# Designing a minibinder against a YfiR family protein

The target, a YfiR family protein from Comamonadaceae: MGKKTWLMCVCSLVLSGVCGTARADEASVTLQLRRLVAGVIEYSQWPQMKAPLLVCVAGHDALERSLREHPLRSRHGELDIRHVSTTDAGNLDECEVLYVGNLSDAYAENLLRPLVGKPVVTIRQNPTHCSEISFFCIYLYAMPAAFEVNLDLVARSGVRLNPWVLTLAQPDAQKQP

The starting binder, 63 residues long: MSEEYKARARLRARDPNGRIVYIEFEFSDDGFDVRVENKDIPEEKRRKYEEIARDWFENPLER

The two are predicted to dock like this:
Amino acid sequence: MGKKTWLMCVCSLVLSGVCGTARADEASVTLQLRRLVAGVIEYSQWPQMKAPLLVCVAGHDALERSLREHPLRSRHGELDIRHVSTTDAGNLDECEVLYVGNLSDAYAENLLRPLVGKPVVTIRQNPTHCSEISFFCIYLYAMPAAFEVNLDLVARSGVRLNPWVLTLAQPDAQKQP
Amino acid sequence: MSEEYKARARLRARDPNGRIVYIEFEFSDDGFDVRVENKDIPEEKRRKYEEIARDWFENPLER
């Protein structure tokens, strides 16, 4: 009686700690990604921008839901959020921003490659190798958090980046002009 | 302890000869450092590229 009760109590405490840690990590990551998307929009200038600014999300339902339920404020005006289906991506040329989340490298490449040279700001989460087909590669769960910027691709797109986009690597550095 | 955690942004750029140059910005409470990661680029050229990248970051309106 005491041995079984003790083991169950120990397991419950461990599971509670793990579950709480996992939930905090997910909420923290989504907040960081919202900040990243907001900053990318702030520091980008499109050659021909439409209102509302279209943000397309593939493979990150938590981020997509967060952006819909709690709209970002943007110096470029209002945002519109589009779901990108894993079975039918459609024409992504209309996106001002495309976020490619937790998808295989092969599928992510299928989404990104047609956009090379077009004025779509592309963000790829956790690629095996940061390829030349996205503006940004971000690495969730890396310590320290880091990202890469493909300036050659940006230069071919017609989008202008404010160099202060690099400060988005910092957790507290969002107070830039 | 918290001051030992730095944030990094890595630039992938192309020099006039078509070589890919990797330039790392490392941010801390004291400011930032710029370093060219390519070990096969001579020190003189690395310092030149680092100066260009630093100038780009510090003078966004001139670009």
């Amino acid at each position: 009686m005491g041995k079984k009760t003790w083991l169950m109590c120990v397991c419950s405490l461990v599971l509670s700690g793990v579950c709480g840690t996992a939930r905090a990590d997910e909420a923290s990551v989504t907040l960081q990604l919202r900040r990243l998307v907001a900053g990318v929009i702030e520091y980008s200038q499109w050659p021909q921008m439409k209102a509302p600014l279209l943000v397309c999300v593939a493979g990150h339902d938590a981020l997509e839901r967060s952006l819909r339920e709690h709209p970002l404020r943007s110096r470029h005006g209002e945002l519109d959020i589009r779901h990108v289906s894993t079975t039918d991506a459609g024409n992504l040329d209309e996106c001002e921003v495309l976020y490619v989340g937790n998808l295989s490298d092969a599928y992510a490449e299928n989404l990104l490659r047609p956009l090379v040279g077009k004025p779509v700001v592309t963000i790829r989460q956790n690629p095996t190798h940061c390829s030349e087909i996205s503006f940004f590669c971000i690495y969730l769960y890396a310590m320290p958090a880091a990202f890469e910027v493909n300036l050659d691709l940006v230069a071919r797109s017609g989008v202008r980046l404010n160099p202060w986009v690099l400060t988005l690597a910092q957790p507290d550095a969002q107070k830039q002009p | 302890m918290s001051e030992e955690y730095k944030a990094r942004a890595r630039l992938r750029a192309r020099d006039p000869n078509g070589r890919i140059v990797y330039i790392e910005f490392e941010f801390s409470d004291d400011g930032f450092d710029v370093r060219v990661e390519n070990k096969d680029i001579p020190e003189e050229k690395r310092r030149k590229y680092e100066e260009i990248a630093r100038d780009w970051f510090e003078n966004p309106l001139e670009r």

The site combines a target strand, A146 to N150, with a largely hydrophobic patch around L151, P163, W164 and L166. The binder's first strand pairs with that target strand, while its second strand, helix and tail meet the patch. All structures and outcomes here come from computation, so they are plausible predictions that no experiment has checked.

Mutations always refer to the binder, and each mutant is compared with the working design, the best so far.

## 1. A9G+F27Y

A9G+F27Y is predicted to reduce affinity sharply from the starting level. On the first strand, A9 rests against target F147 and L166, whereas glycine only grazes F147. On the second, tyrosine at 27 keeps target T167 but trades L166 and Q170 for W164. Binder L11 also leaves L166, so uncovering this leucine may explain the loss.

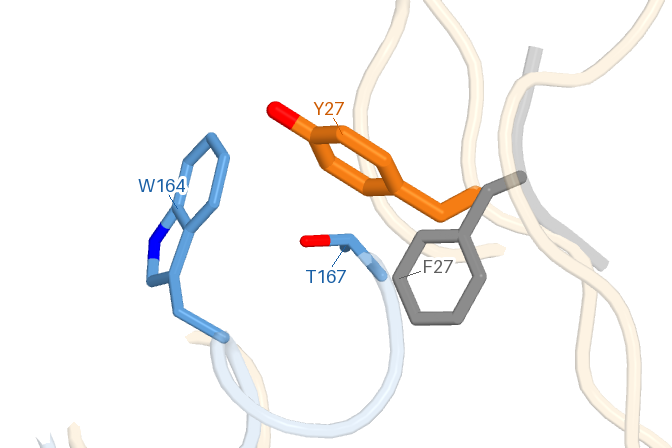
F27Y near target W164 and T167, with the old binder overlaid on the new pose, the old side chain gray, the new orange and target residues blue. Each close-up shows one of several predicted models, with close polar atoms joined by dashes; the text goes by what most predictions agree on, which may be fewer bonds.

## 2. A7P+A9V

With A7P+A9V included, the binder is expected to outbind the working design. Proline, just before the first strand, keeps target A169 and exchanges Q170 for A145. Valine holds target L166, though not F147. Proline may stiffen the strand's entrance, and valine suits strand geometry, but their contributions cannot be separated. Both carry forward.

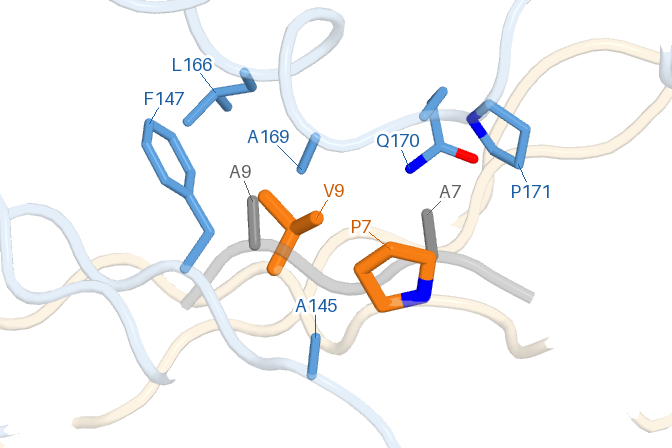
A7P+A9V among target A145, F147, L166, A169, Q170 and P171.

## 3. A13N+R14H

Predicted binding after A13N+R14H is reduced, tentatively. In the first strand, A13 sits against target L151, which the polar asparagine scarcely reaches. Histidine at 14 hydrogen-bonds to target E132 and D152 but gives up arginine's salt bridge to E132. This acidic corner may prefer a full positive charge.

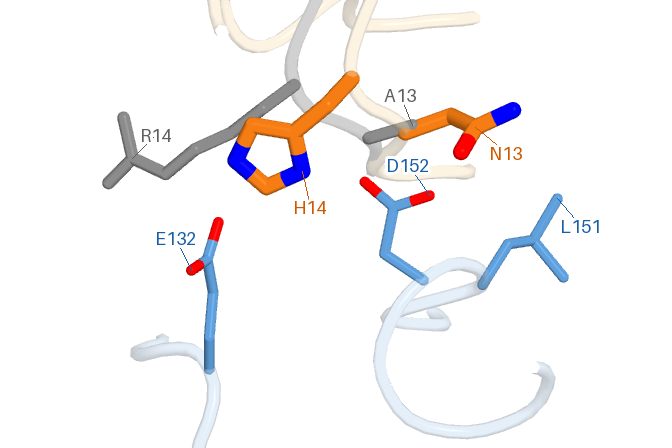
A13N+R14H beside target E132, L151 and D152.

## 4. F27L+P60V

The F27L+P60V mutant shows greatly reduced binding in the model. F27 had covered target L166, T167 and Q170, and P60 in the tail had met P163 and W164. The mutant cannot be placed reliably, so its contacts are unknown. Hydrophobicity alone may not substitute for the shapes of these rings.

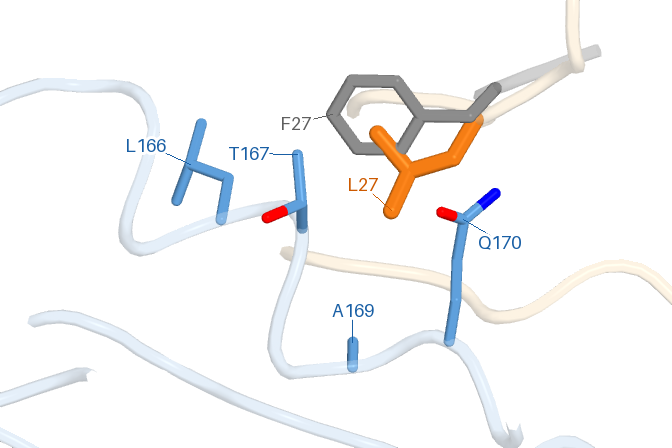
F27L with target L166, T167, A169 and Q170.

## 5. I52M+L61P

The I52M+L61P mutant is expected to bind more strongly than the working design. Helix position 52 has no lasting target contact in either form. L61 only brushes target R160, while proline settles against P163, perhaps steadying the tail on the hydrophobic patch. Both mutations are kept.

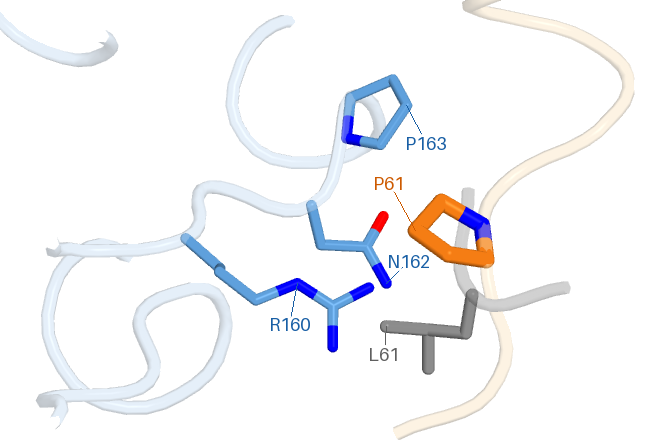
L61P near target R160, N162 and P163.

## 6. P60D+R63V

For P60D+R63V, the predicted binding outlook is negative. Aspartate keeps target P163 but loses W164. Valine touches target N162, giving up arginine's salt bridge to target E42. Binder F57 also loses its hydrogen bond to W164, and binder P61 leaves P163, suggesting that a charged, more flexible residue at 60 unsettles the tail.

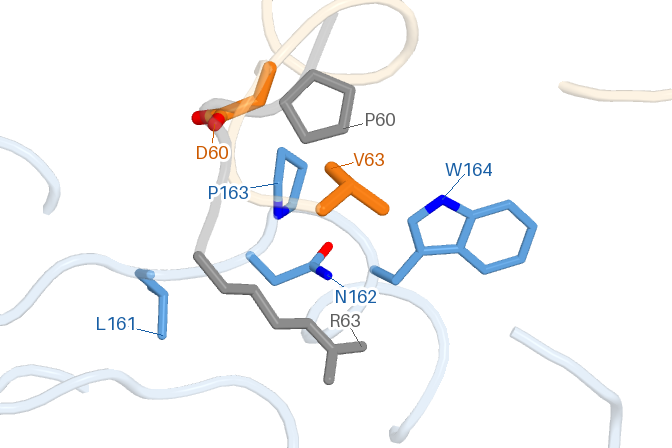
P60D+R63V near target L161 to W164, with the old binder overlaid on the new pose.

## 7. R10I+F57S

R10I+F57S is predicted to lower affinity greatly relative to the working design. Strand residue R10 had formed a salt bridge with target E148, and helix residue F57 had contacted P163, W164, L166 and T167. No dependable pose emerges, plausibly because a charge pair and a large nonpolar anchor disappear together.

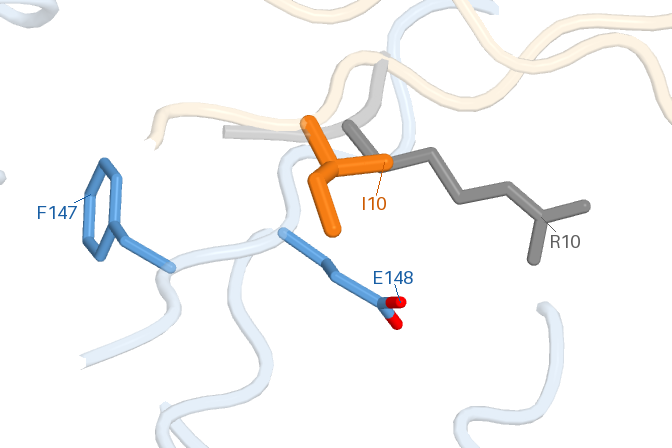
R10I beside target F147 and E148.

## 8. R10Q+F25W

Carrying R10Q+F25W, the binder is expected to underperform the working design. Glutamine preserves the backbone hydrogen bonds to target F147 and V149 but loses the packing and salt bridge with E148. Second-strand position 25 touches target L166 with either ring. The missing charge is a plausible cause, though tryptophan's bulk could contribute.

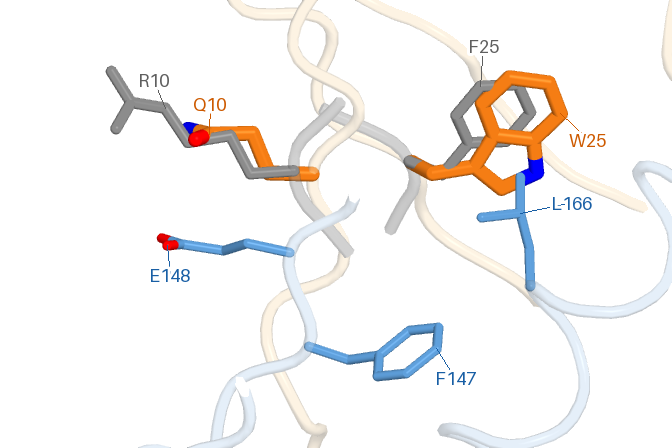
R10Q+F25W with target F147, E148 and L166.

## 9. R12L+F57S

Modelled binding after R12L+F57S is, tentatively, much reduced. R12 had paired with the target backbone and formed a salt bridge to E132, which leucine cannot make. Serine again removes the ring at 57, and again the pose is uncertain. That casts suspicion on F57S, although it is never tested alone.

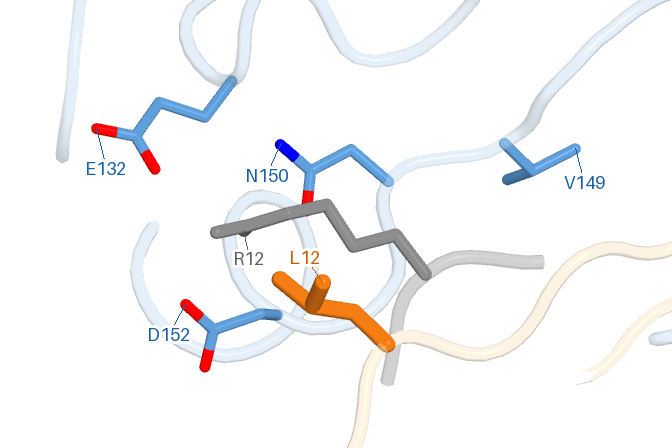
R12L, overlaid on the earlier pose, near target E132, V149, N150 and D152.

## 10. Y5N+L11E

The Y5N+L11E mutant shows far weaker computed binding. Loop residue Y5 had touched target P144 and hydrogen-bonded to the backbone of A145, while L11 lay among target V149, L151 and L166. There is no trustworthy new pose, but burying glutamate among those nonpolar side chains would probably be costly.

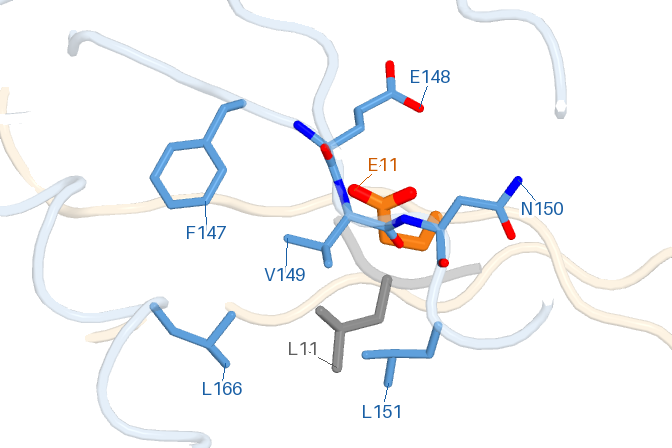
L11E, overlaid on the earlier pose, near target F147 to L151 and L166.

## 11. R8H+E62D

The R8H+E62D mutant will, by prediction, bind more weakly than the working design. Position 8 only skims the target around A146, F147 and A169 with either side chain, and both acids at 62 just graze target R160. The contacts do not explain this result.

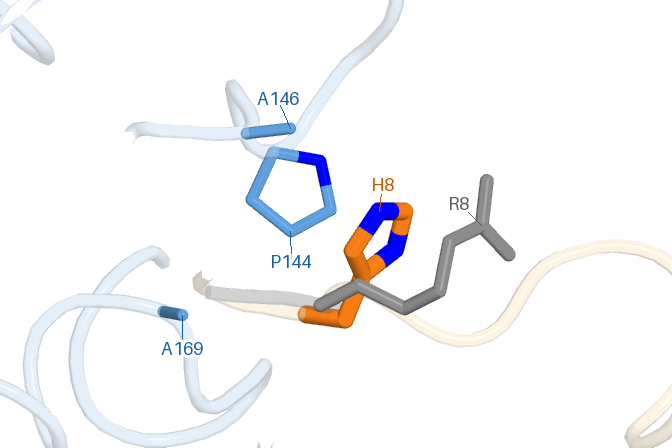
R8H near target P144, A146 and A169.

## 12. R10E+F57Y

The computed binding outlook for R10E+F57Y is strongly negative. Glutamate keeps the backbone pairing but puts a negative charge beside target E148, probably turning attraction into repulsion. Binder R12 and R14 each lose a salt bridge too. Tyrosine retains phenylalanine's four packing partners, though the backbone hydrogen bond to target W164 goes.

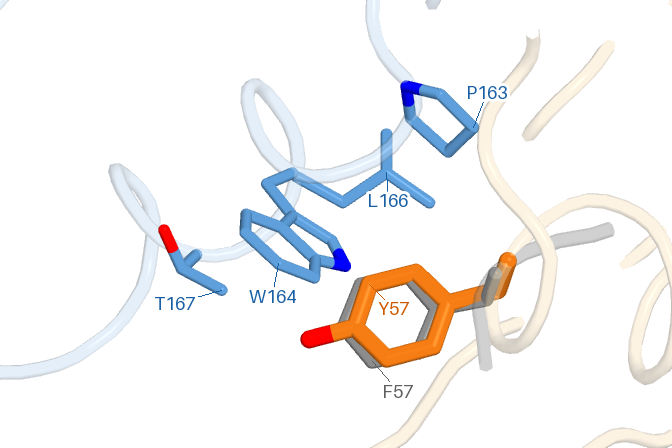
F57Y against target P163, W164, L166 and T167.

## 13. E24L+R63M

E24L+R63M is predicted to enhance affinity over the working design. R63 pairs with target E42 but also lies near the positive target R75. Methionine instead fits against target S44, Q45, R160 and N162, perhaps gaining by both packing and relief of repulsion. Second-strand position 24 makes no consistent target contact either way, though it could act through the fold. Both carry forward.

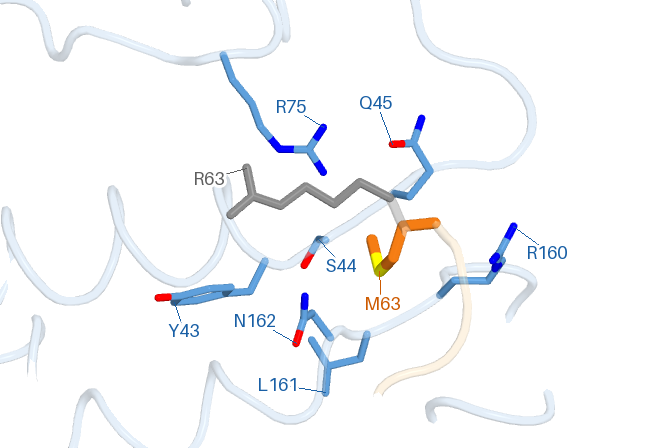
R63M among target Y43, S44, Q45, R75, R160, L161 and N162.

## 14. M1L+K6L

With M1L+K6L, the binder is expected to track the working design closely. Neither original residue in this opening loop holds the target, and L6 merely brushes target P144, which fits the neutral result. Neither mutation is kept.

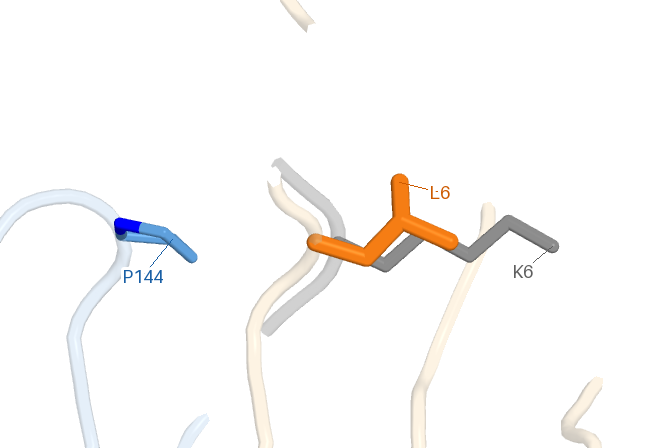
K6L beside target P144.

## 15. K6L+R8A

Predicted binding after K6L+R8A is about unchanged. L6 again grazes target P144. Alanine replaces arginine's glancing contacts with a backbone hydrogen bond to target A146, suggesting that the long side chain at 8 is dispensable. The working design stays as it is.

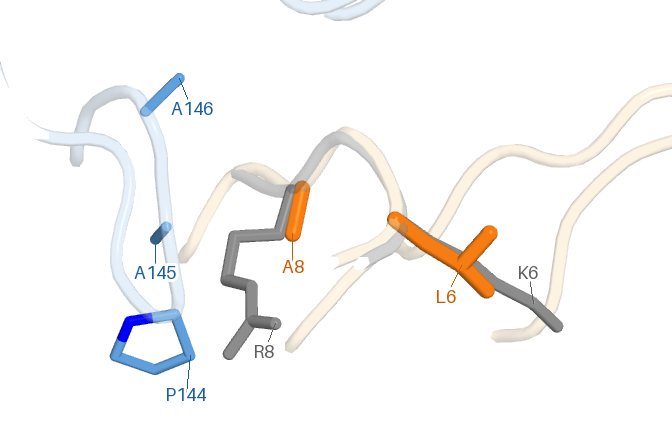
K6L+R8A near target P144, A145 and A146.

## 16. F57Y+E62P

The F57Y+E62P mutant shows essentially unchanged binding in the model and is not adopted. Tyrosine keeps all four packing partners and the hydrogen bond to target W164, while proline at 62 loses a backbone hydrogen bond to target R160. Tyrosine's acceptability here points to R10E as the likelier problem in mutant 12.

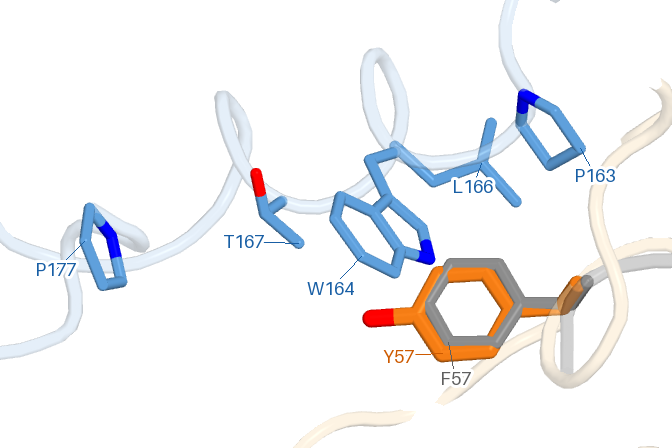
F57Y with target P163, W164, L166, T167 and P177.

## 17. P7L+R8Y

The P7L+R8Y mutant is expected to bind more weakly than the working design. Leucine keeps target A169 and Q170 and swaps P144 for A145 and P171. Tyrosine picks up target P144 and a backbone hydrogen bond to F147. These added contacts do not explain the decline, though losing proline's rigidity might.

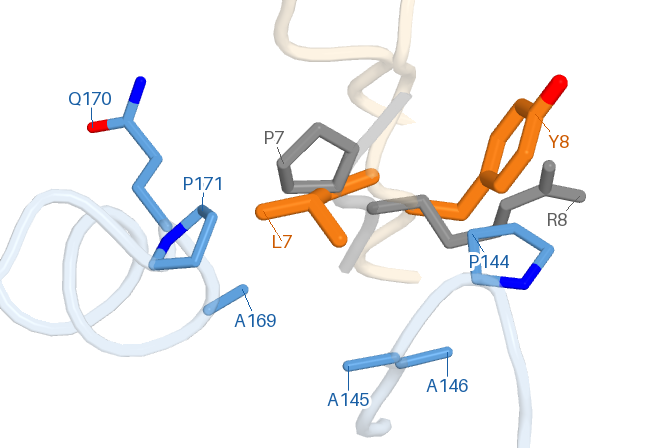
P7L+R8Y among target P144 to A146 and A169 to P171.

## The resulting design

The best design is mutant 13, which accumulates A7P+A9V+E24L+I52M+L61P+R63M and is predicted to bind far better than the start.

Its sequence: MSEEYKPRVRLRARDPNGRIVYILFEFSDDGFDVRVENKDIPEEKRRKYEEMARDWFENPPEM

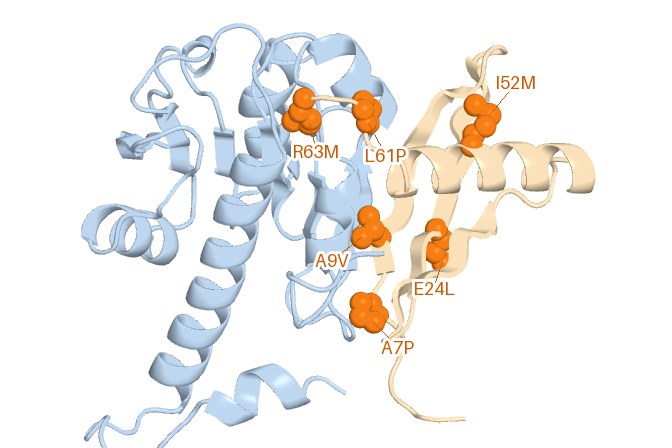
The final complex, with the target pale blue, the binder pale orange and side chains that differ from the start as orange spheres.

## What this target wants

The predictions favor a binder strand whose backbone pairs with target F147, V149 and L151. One face should be nonpolar, with binder V9 and L11 meeting the surface around target L166. The other should be positive, with binder R10, R12 and R14 near target E148, E132 and D152.

Over the target patch from P163 to T167, they favor rings: binder F27, phenylalanine or tyrosine at 57, and prolines at 60 and 61. Proline at 7 and methionine at 63 suit the two ends of the interface.

Because mutations come in pairs, single-residue preferences remain inferences. With that caution, the predictions argue against acids at binder positions 10, 11 and 60, glycine at 9, serine at 57, and replacing F27 or the arginines at 10, 12 and 14.